Interviewer: The target is a bacterial type II toxin-antitoxin mRNA interferase toxin of the RelE/StbE family: MVLFLTKTFQKNFQKLPKNIQTKVENSLRKIHLNPYTGKKLLGELEGEFSFRLGKYRIIYFIYREKNIWIETVRHRKDVYKKK

The starting antibody Fv, with heavy (HC) and light (LC) chains each numbered sequentially, is: VH: EVKLEESGGGLVQPGGSMKLSCAASGFSYDLRFVDWVRQSPEKGLEWVAEIGKDDYDFAIHYAESVKGRFTVSRDDSKSSVYLQMNSLRAEDTGIYYCSGPPFEYWGQGTLVTVSA VL: QVVLTQSPGIMSASPGEKVTITCSASSSVSNMYWFQQKPGTSPKLWIYSTRKLASGVPARFRGSGSGTSYSLTISRMEAEDAATYYCQQTSGYEVTFGGGTKLEIK

This is the structural model for those sequences.
């Protein structure tokens, strides 16, 4: 699968401390190697996955079983908000 | 639930142009991807194009049979997706559906007839 | 690109009969998707990710297969199941559909 970074993720990522940025980059490598390693979100976020990184969640979407779209990185308490 | 409605179909001569619209409405219309699919009696269902949302840098792709002739676009402020069809041929005749996010919801279709 | 060949093109079944529709891919795909279409209506997602029934689909429907060989099975034909069924793959560069199987009730 090919992994893509959205505009929203890039903005959120740039605001993170550098040590967290490094951990996020490592998490993206894990997601790329095994896209189904994250927890599948249900309900209003149907079709999305969440990868846990401490206080943060990386939200991503798998399109056509081919493309991984990294949608955002957020604090855990914000993951389940309606878009 | 998401509702999709295609419009803009009709009769057009070979070599002509036509623009189709797909309007999304309903409870949630954050369509990550929208696909155009056409249907004819002779070829059945035929995928035409895909377009992702702006946050995906639109991620546009076309079937080889329409590449260079068709252009897909979207305006998320109007919850709408468009298919500009140029250099139309008889084999482009069919019912055109929009579907998302992908293939879960389908509109009613709009008929395009390319005939002299 | 991946060519999907459905078999049979047209078939009839009596109420209560077991029905099997097949879909062969020209190269391996990750999953098969199935759509039901009745005259005058748009396609409906029927089976996704090879085996999962879409919302509202009766339990008598089953999807199966892997690689290049997939099938849709109806354990007991009902009159309402008369429709055209299309398989779809999304693993290739282009999304492609099978040619359809028209299923009629006897």
């Amino acid at each position: 699968m090919v992994l893509f970074l959205t505009k929203t993720f890039q903005k959120n990522f740039q605001k993170l401390p550098k040590n967290i940025q490094t951990k996020v980059e490592n998490s993206l490598r894990k997601i790329h190697l095994n896209p189904y390693t994250g927890k599948k979100l249900l309900g209003e976020l149907e079709g999305e996955f969440s990868f846990r990184l401490g206080k943060y969640r990386i939200i991503y979407f798998i399109y056509r079983e081919k493309n991984i779209w990294i949608e955002t990185v957020r604090h855990r308490k914000d993951v389940y908000k309606k878009k | 639930e998401v509702k999709l409605e295609e419009s803009g179909g009709g009769l057009v001569q070979p070599g002509g142009s036509m623009k189709l619209s797909c309007a999304a409405s309903g409870f949630s219309y954050d369509l990550r991807f929208v696909d155009w699919v056409r249907q004819s009696p002779e070829k059945g269902l035929e995928w035409v194009a895909e377009i992702g949302k702006d946050d995906y840098d639109f991620a546009i792709h076309y079937a080889e049979s329409v590449k260079g002739r068709f252009t897909v676009s979207r305006d998320d402020s109007k919850s709408s997706v468009y298919l500009q069809m140029n250099s139309l041929r008889a084999e482009d005749t069919g019912i055109y559906y929009c579907s998302g996010p992908p293939f879960e919801y389908w509109g009613q279709g709009t008929l395009v007839t390319v005939s002299a | 690109q991946v060519v999907l060949t459905q078999s049979p093109g047209i078939m009839s079944a009596s109420p209560g009969e077991k029905v099997t529709i097949t879909c062969s891919a020209s190269s391996s795909v990750s999953n098969m998707y199935w759509f039901q279409q009745k005259p005058g209506t748009s396609p409906k997602l029927w089976i996704y990710s090879t085996r999962k029934l879409a919302s509202g689909v009766p339990a008598r429907f089953r999807g199966s297969g892997s690689g290049t060989s997939y099938s849709l099975t109806i354990s007991r034909m009902e009159a309402e199941d008369a429709a055209t069924y299309y398989c779809q793959q999304t693993s290739g560069y282009e999304v492609t559909f099978g040619g359809g199987t028209k299923l009629e009730i006897k």

Designer: All structures and effects here come from a prediction model, and real binding may differ.

Interviewer: The first mutant changes LC Arg51 to Ser, in CDR-L2, where the arginine has no stable target contact. What happens?

Designer: It ranks better and becomes the incumbent. Serine makes no stable contact either, but HC Glu104 no longer sits near target Glu46. Relief of that repulsion may help indirectly.

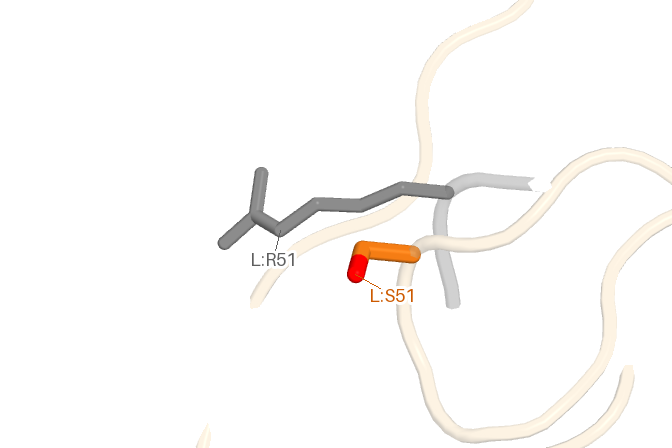
LC Arg51 to Ser, with no target residue near enough to draw; close-ups show old side chains gray, new ones orange and target residues blue. Here and below, any dashes link polar atoms that lie close in one sampled model; the text counts only contacts that most of the models share.

Interviewer: What about HC Phe33 to Ser with HC Asp54 to Phe? The CDR-H1 phenylalanine rests against target Phe61, Tyr63 and Trp69. The CDR-H2 aspartate forms a salt bridge and a backbone hydrogen bond with target Lys7.

Designer: That mutant is far inferior by the score, and the model cannot place it confidently. Losing either the aromatic packing or the charge pair could be responsible.

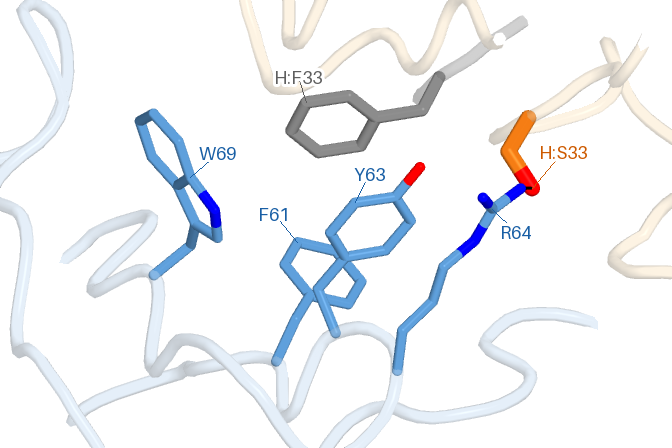
HC Phe33 to Ser, with target Phe61, Tyr63, Arg64 and Trp69.

Interviewer: And HC Asp54 to Gly alone, at that same contact with target Lys7?

Designer: It ranks far worse. Glycine has no lasting contact, HC Asp55 loses its backbone-to-backbone hydrogen bond with target Lys7, and HC Ala59 leaves target Trp69. The aspartate probably steadies the loop as well as pairing with the lysine.

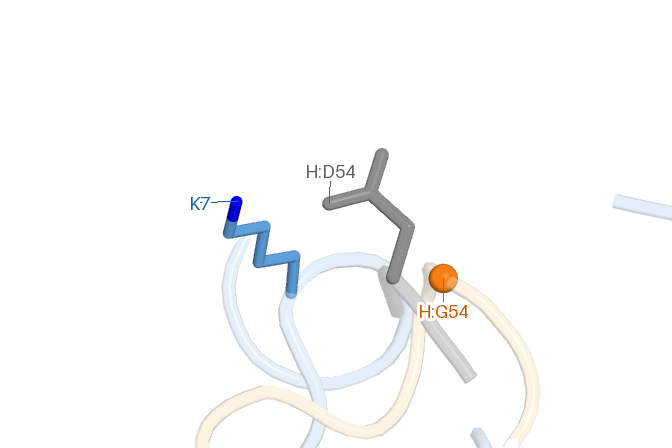
HC Asp54 to Gly, beside target Lys7.

Interviewer: Take HC Phe33 to Leu with LC Val95 to Tyr. The phenylalanine meets the target's three aromatics, while the CDR-L3 valine lies against target Arg64.

Designer: Together they are predicted to impair binding severely, and no reliable pose emerges. Leucine lacks the flat ring and tyrosine may crowd the arginine, but their effects cannot be separated.

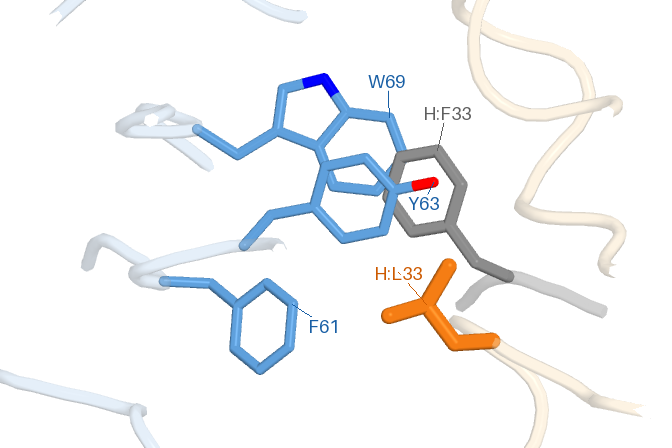
HC Phe33 to Leu, with target Phe61, Tyr63 and Trp69.

Interviewer: HC Tyr56, in CDR-H2, contacts target Thr6 and Trp69 and hydrogen-bonds to target Glu71. How does HC Tyr56 to Ser fare?

Designer: Far worse in the ranking, with the binder's placement left uncertain. Serine keeps a hydroxyl, but presumably needs the ring both to reach the glutamate and to cover the tryptophan.

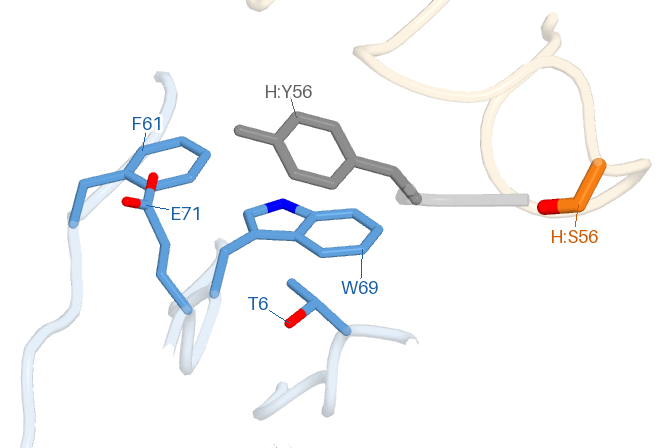
HC Tyr56 to Ser, laid onto the incumbent's pose, with target Thr6, Phe61, Trp69 and Glu71.

Interviewer: What does HC Phe33 to Val do by itself, against target Phe61, Tyr63 and Trp69?

Designer: It is predicted to impair binding greatly. Valine still touches target Phe61 and Tyr63 but misses Trp69. HC Ala59 also loses that tryptophan, and HC Asp55 its backbone-to-backbone bond with target Lys7. Being hydrophobic seems insufficient here; the patch appears to need a broad side chain.

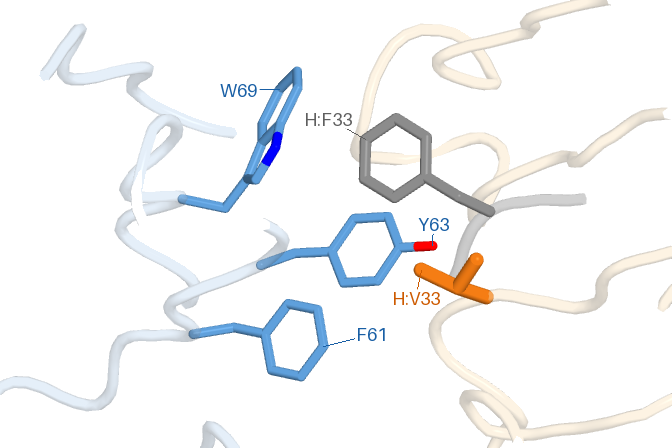
HC Phe33 to Val, with target Phe61, Tyr63 and Trp69.

Interviewer: Now HC Asp57 to Ser with LC Ser91 to Phe. The old residues only graze target Lys7 and Lys66, respectively.

Designer: The pair ranks worse. The new serine still grazes target Lys7, and the phenylalanine just brushes target Arg64 and Lys66. HC Asp55 even gains a hydrogen bond to the target Lys7 backbone, so the contacts don't explain the decline.

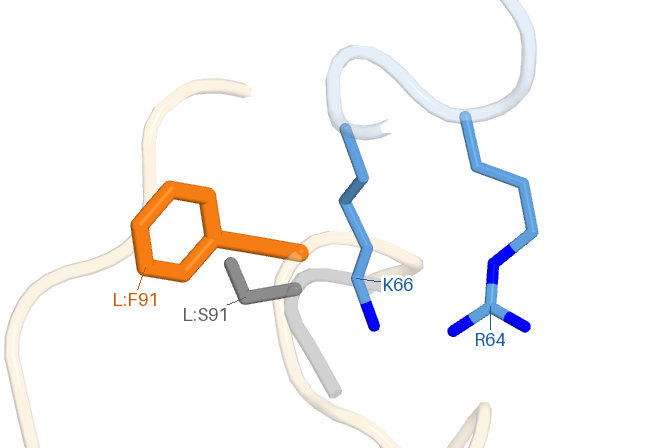
LC Ser91 to Phe, near target Arg64 and Lys66.

Interviewer: Consider HC Arg32 to Ile, HC Tyr56 to Leu and HC Ala59 to Gly. The CDR-H1 arginine forms salt bridges with target Glu46, Glu48 and Glu71 and leans on target Phe61. The tyrosine contacts target Thr6, Trp69 and Glu71, and the alanine touches Trp69 too.

Designer: By the score this mutant is far inferior, and it has no dependable pose. Isoleucine and leucine cannot make polar bonds to the glutamates, and glycine removes a packing methyl group. Any of these losses could matter.

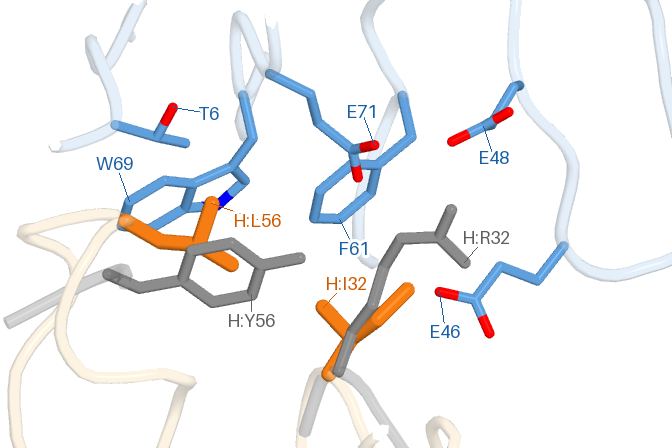
HC Arg32 to Ile and HC Tyr56 to Leu, laid onto the incumbent's pose, with target Thr6, Glu46, Glu48, Phe61, Trp69 and Glu71.

Interviewer: What of LC Tyr48 to Gly with LC Gly92 to Lys? The framework tyrosine sits against target Glu44 and Leu45, and the glycine makes backbone hydrogen bonds to target Arg64 and Lys66.

Designer: These are predicted to impair binding. LC Gly48 has no stable contact, and HC Glu104 loses target Leu45, though LC Lys52 picks it up. LC Lys92 keeps only the bond to target Arg64 and brings positive charge near target Lys66. Lost packing and repulsion are both plausible causes.

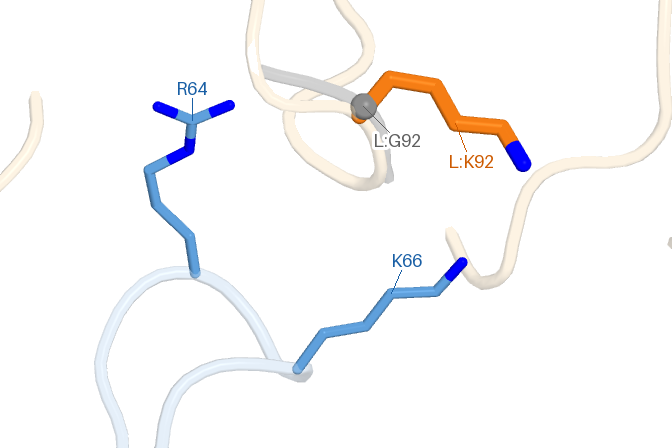
LC Gly92 to Lys, beside target Arg64 and Lys66.

Interviewer: Then HC Glu104 to Lys with LC Val95 to Ile? The CDR-H3 glutamate touches target Leu45, and the valine target Arg64.

Designer: This mutant is superior by the score and takes over as incumbent. The lysine only skims target Glu44, while isoleucine keeps the packing against target Arg64. LC Ser30 now touches target Glu65, and LC Thr90 hydrogen-bonds to it. However, LC Gly92 loses its bond to target Lys66, and LC Lys52 approaches target Lys40. Positive charge may suit the acidic loop, or isoleucine may fit more snugly; neither is isolated.

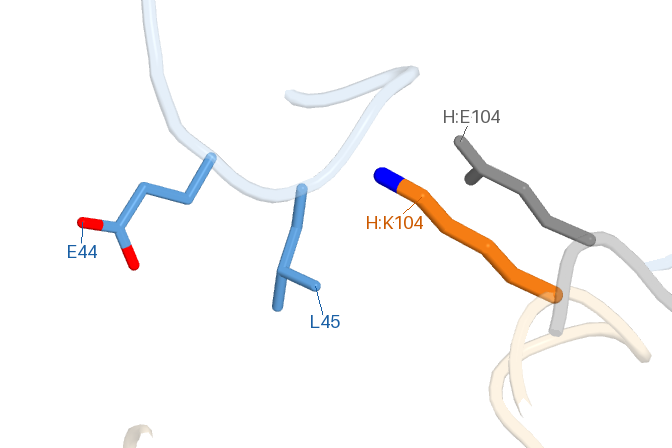
HC Glu104 to Lys, with target Glu44 and Leu45.

Interviewer: In CDR-L3, take LC Thr90 to Ile, LC Ser91 to Glu and LC Gly92 to Ser. The threonine lies against target Arg64 and hydrogen-bonds to target Glu65. Both it and the glycine make backbone bonds to that arginine, and the serine grazes that glutamate.

Designer: The trio is predicted to improve binding, so it carries forward. LC Glu91 packs against target Glu65 and Lys66 and forms a salt bridge with the lysine. The backbone bonds to target Arg64 survive, as does the packing at LC Ile90, which gives up the hydrogen bond to target Glu65. The new charge pair is a likely contributor, though the three share the credit.

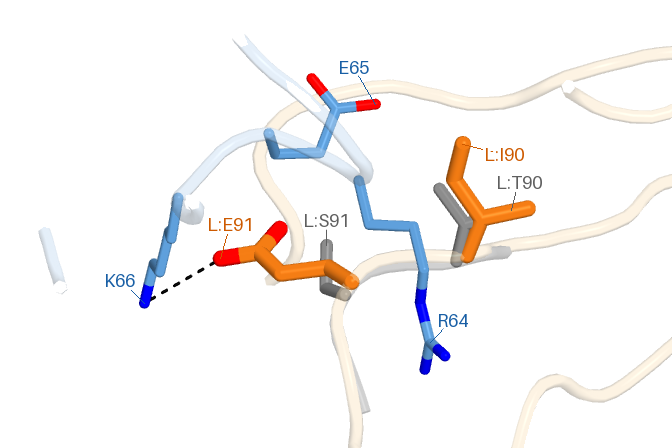
LC Thr90 to Ile and LC Ser91 to Glu, with target Arg64, Glu65 and Lys66.

Interviewer: LC Lys52, in CDR-L2, sits near the like charge of target Lys40. What comes of LC Lys52 to Phe?

Designer: It ranks worse. Phenylalanine removes the apparent repulsion but finds no stable contact, so the contacts leave this unexplained.

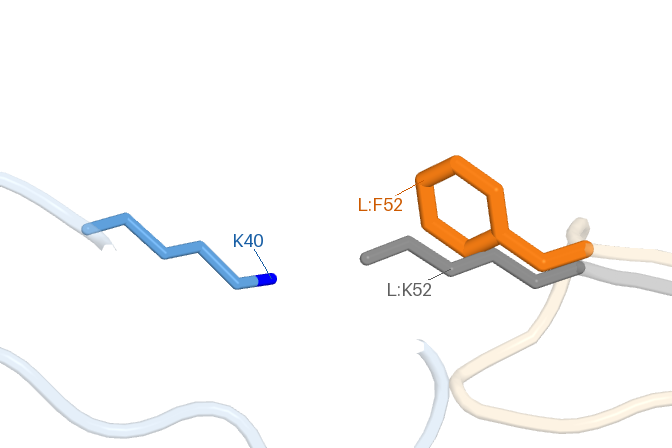
LC Lys52 to Phe, near target Lys40.

Interviewer: How about HC Pro101 to Tyr with LC Tyr93 to Glu? The CDR-H3 proline has no persistent contact, and the tyrosine makes a backbone hydrogen bond to target Arg64.

Designer: The ranking is about level, so the incumbent stays. HC Tyr101 reaches target Leu45 and Glu46, HC Arg32 gains a salt bridge to that glutamate, and LC Glu93 preserves the backbone bond. Extra contacts need not improve a prediction, though the two mutations might offset each other.

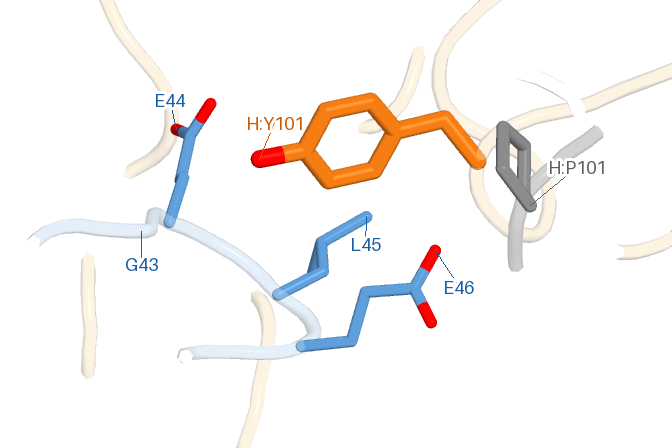
HC Pro101 to Tyr, with target Gly43, Glu44, Leu45 and Glu46.

Interviewer: And HC Ser28 to Thr, at a CDR-H1 position without stable target contact?

Designer: Predicted binding is essentially unchanged, and the mutation is not kept. Threonine makes no lasting contact either, so its extra methyl probably has little to act on.

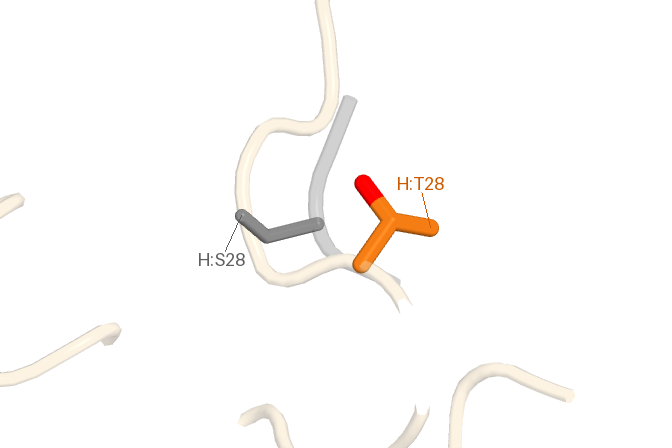
HC Ser28 to Thr, with no target residue near enough to draw.

Interviewer: Suppose LC Lys52 to Phe joins LC Tyr93 to Glu, at the positions near target Lys40 and bonded to target Arg64.

Designer: The combination is inferior by the score. The phenylalanine again finds no partner, the glutamate keeps the backbone bond, and HC Asp54 loses its backbone bond to target Lys7. LC Lys52 to Phe ranks worse alone, so it may account for this result.

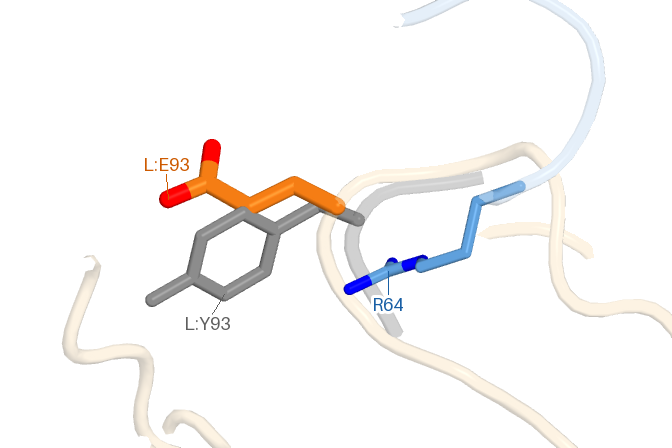
LC Tyr93 to Glu, beside target Arg64.

Interviewer: What about HC Ser28 to Thr, LC Asn31 to Tyr and LC Lys52 to Phe together? The serine has no stable contact, the CDR-L1 asparagine touches and hydrogen-bonds to target Glu65, and the lysine is near target Lys40.

Designer: That mutant ranks worse. The tyrosine touches target Glu65 without the hydrogen bond, LC Ser30 loses that glutamate, and the other two new residues make no lasting contact. The missing bond may matter, but LC Lys52 to Phe clouds the attribution.

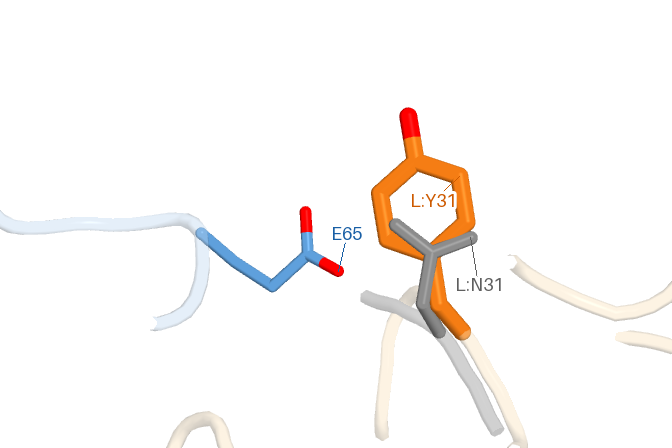
LC Asn31 to Tyr, beside target Glu65.

Interviewer: Which design is best overall?

Designer: The one carrying HC Glu104 to Lys and, on LC, Arg51 to Ser, Thr90 to Ile, Ser91 to Glu, Gly92 to Ser and Val95 to Ile. It ranks far better than the start, with a confidently predicted interface: VH: EVKLEESGGGLVQPGGSMKLSCAASGFSYDLRFVDWVRQSPEKGLEWVAEIGKDDYDFAIHYAESVKGRFTVSRDDSKSSVYLQMNSLRAEDTGIYYCSGPPFKYWGQGTLVTVSA VL: QVVLTQSPGIMSASPGEKVTITCSASSSVSNMYWFQQKPGTSPKLWIYSTSKLASGVPARFRGSGSGTSYSLTISRMEAEDAATYYCQQIESYEITFGGGTKLEIK

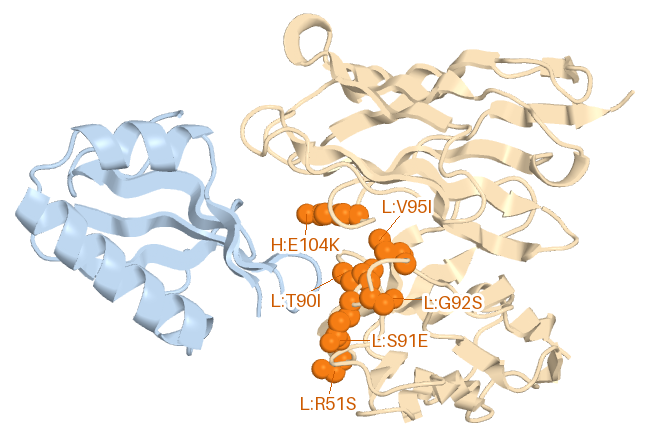
The whole final complex, with the target pale blue, the binder pale orange and side chains that differ from the start as orange spheres.

Interviewer: What does this target want from a binder?

Designer: The predictions favor large aromatics at HC Phe33 and Tyr56, covering target Phe61, Tyr63 and Trp69. Around them go complementary charges: HC Asp54 for target Lys7, HC Arg32 for target Glu48 and Glu71, and HC Glu50 for target Arg64. HC Asp55 adds hydrogen bonds to target Lys7 and Thr8.

On the light chain, they favor CDR-L3 backbone bonds and aliphatic packing against target Arg64, hydrogen bonds from LC Asn31 and Tyr33 to target Glu65, and an acid at LC position 91 for target Lys66, though the CDR-L3 mutations appear only in combinations.

They disfavor shrinking HC Phe33 or Tyr56, removing HC Asp54, and replacing LC Lys52 with phenylalanine. Positive charge beside target Lys66 may also be worth avoiding.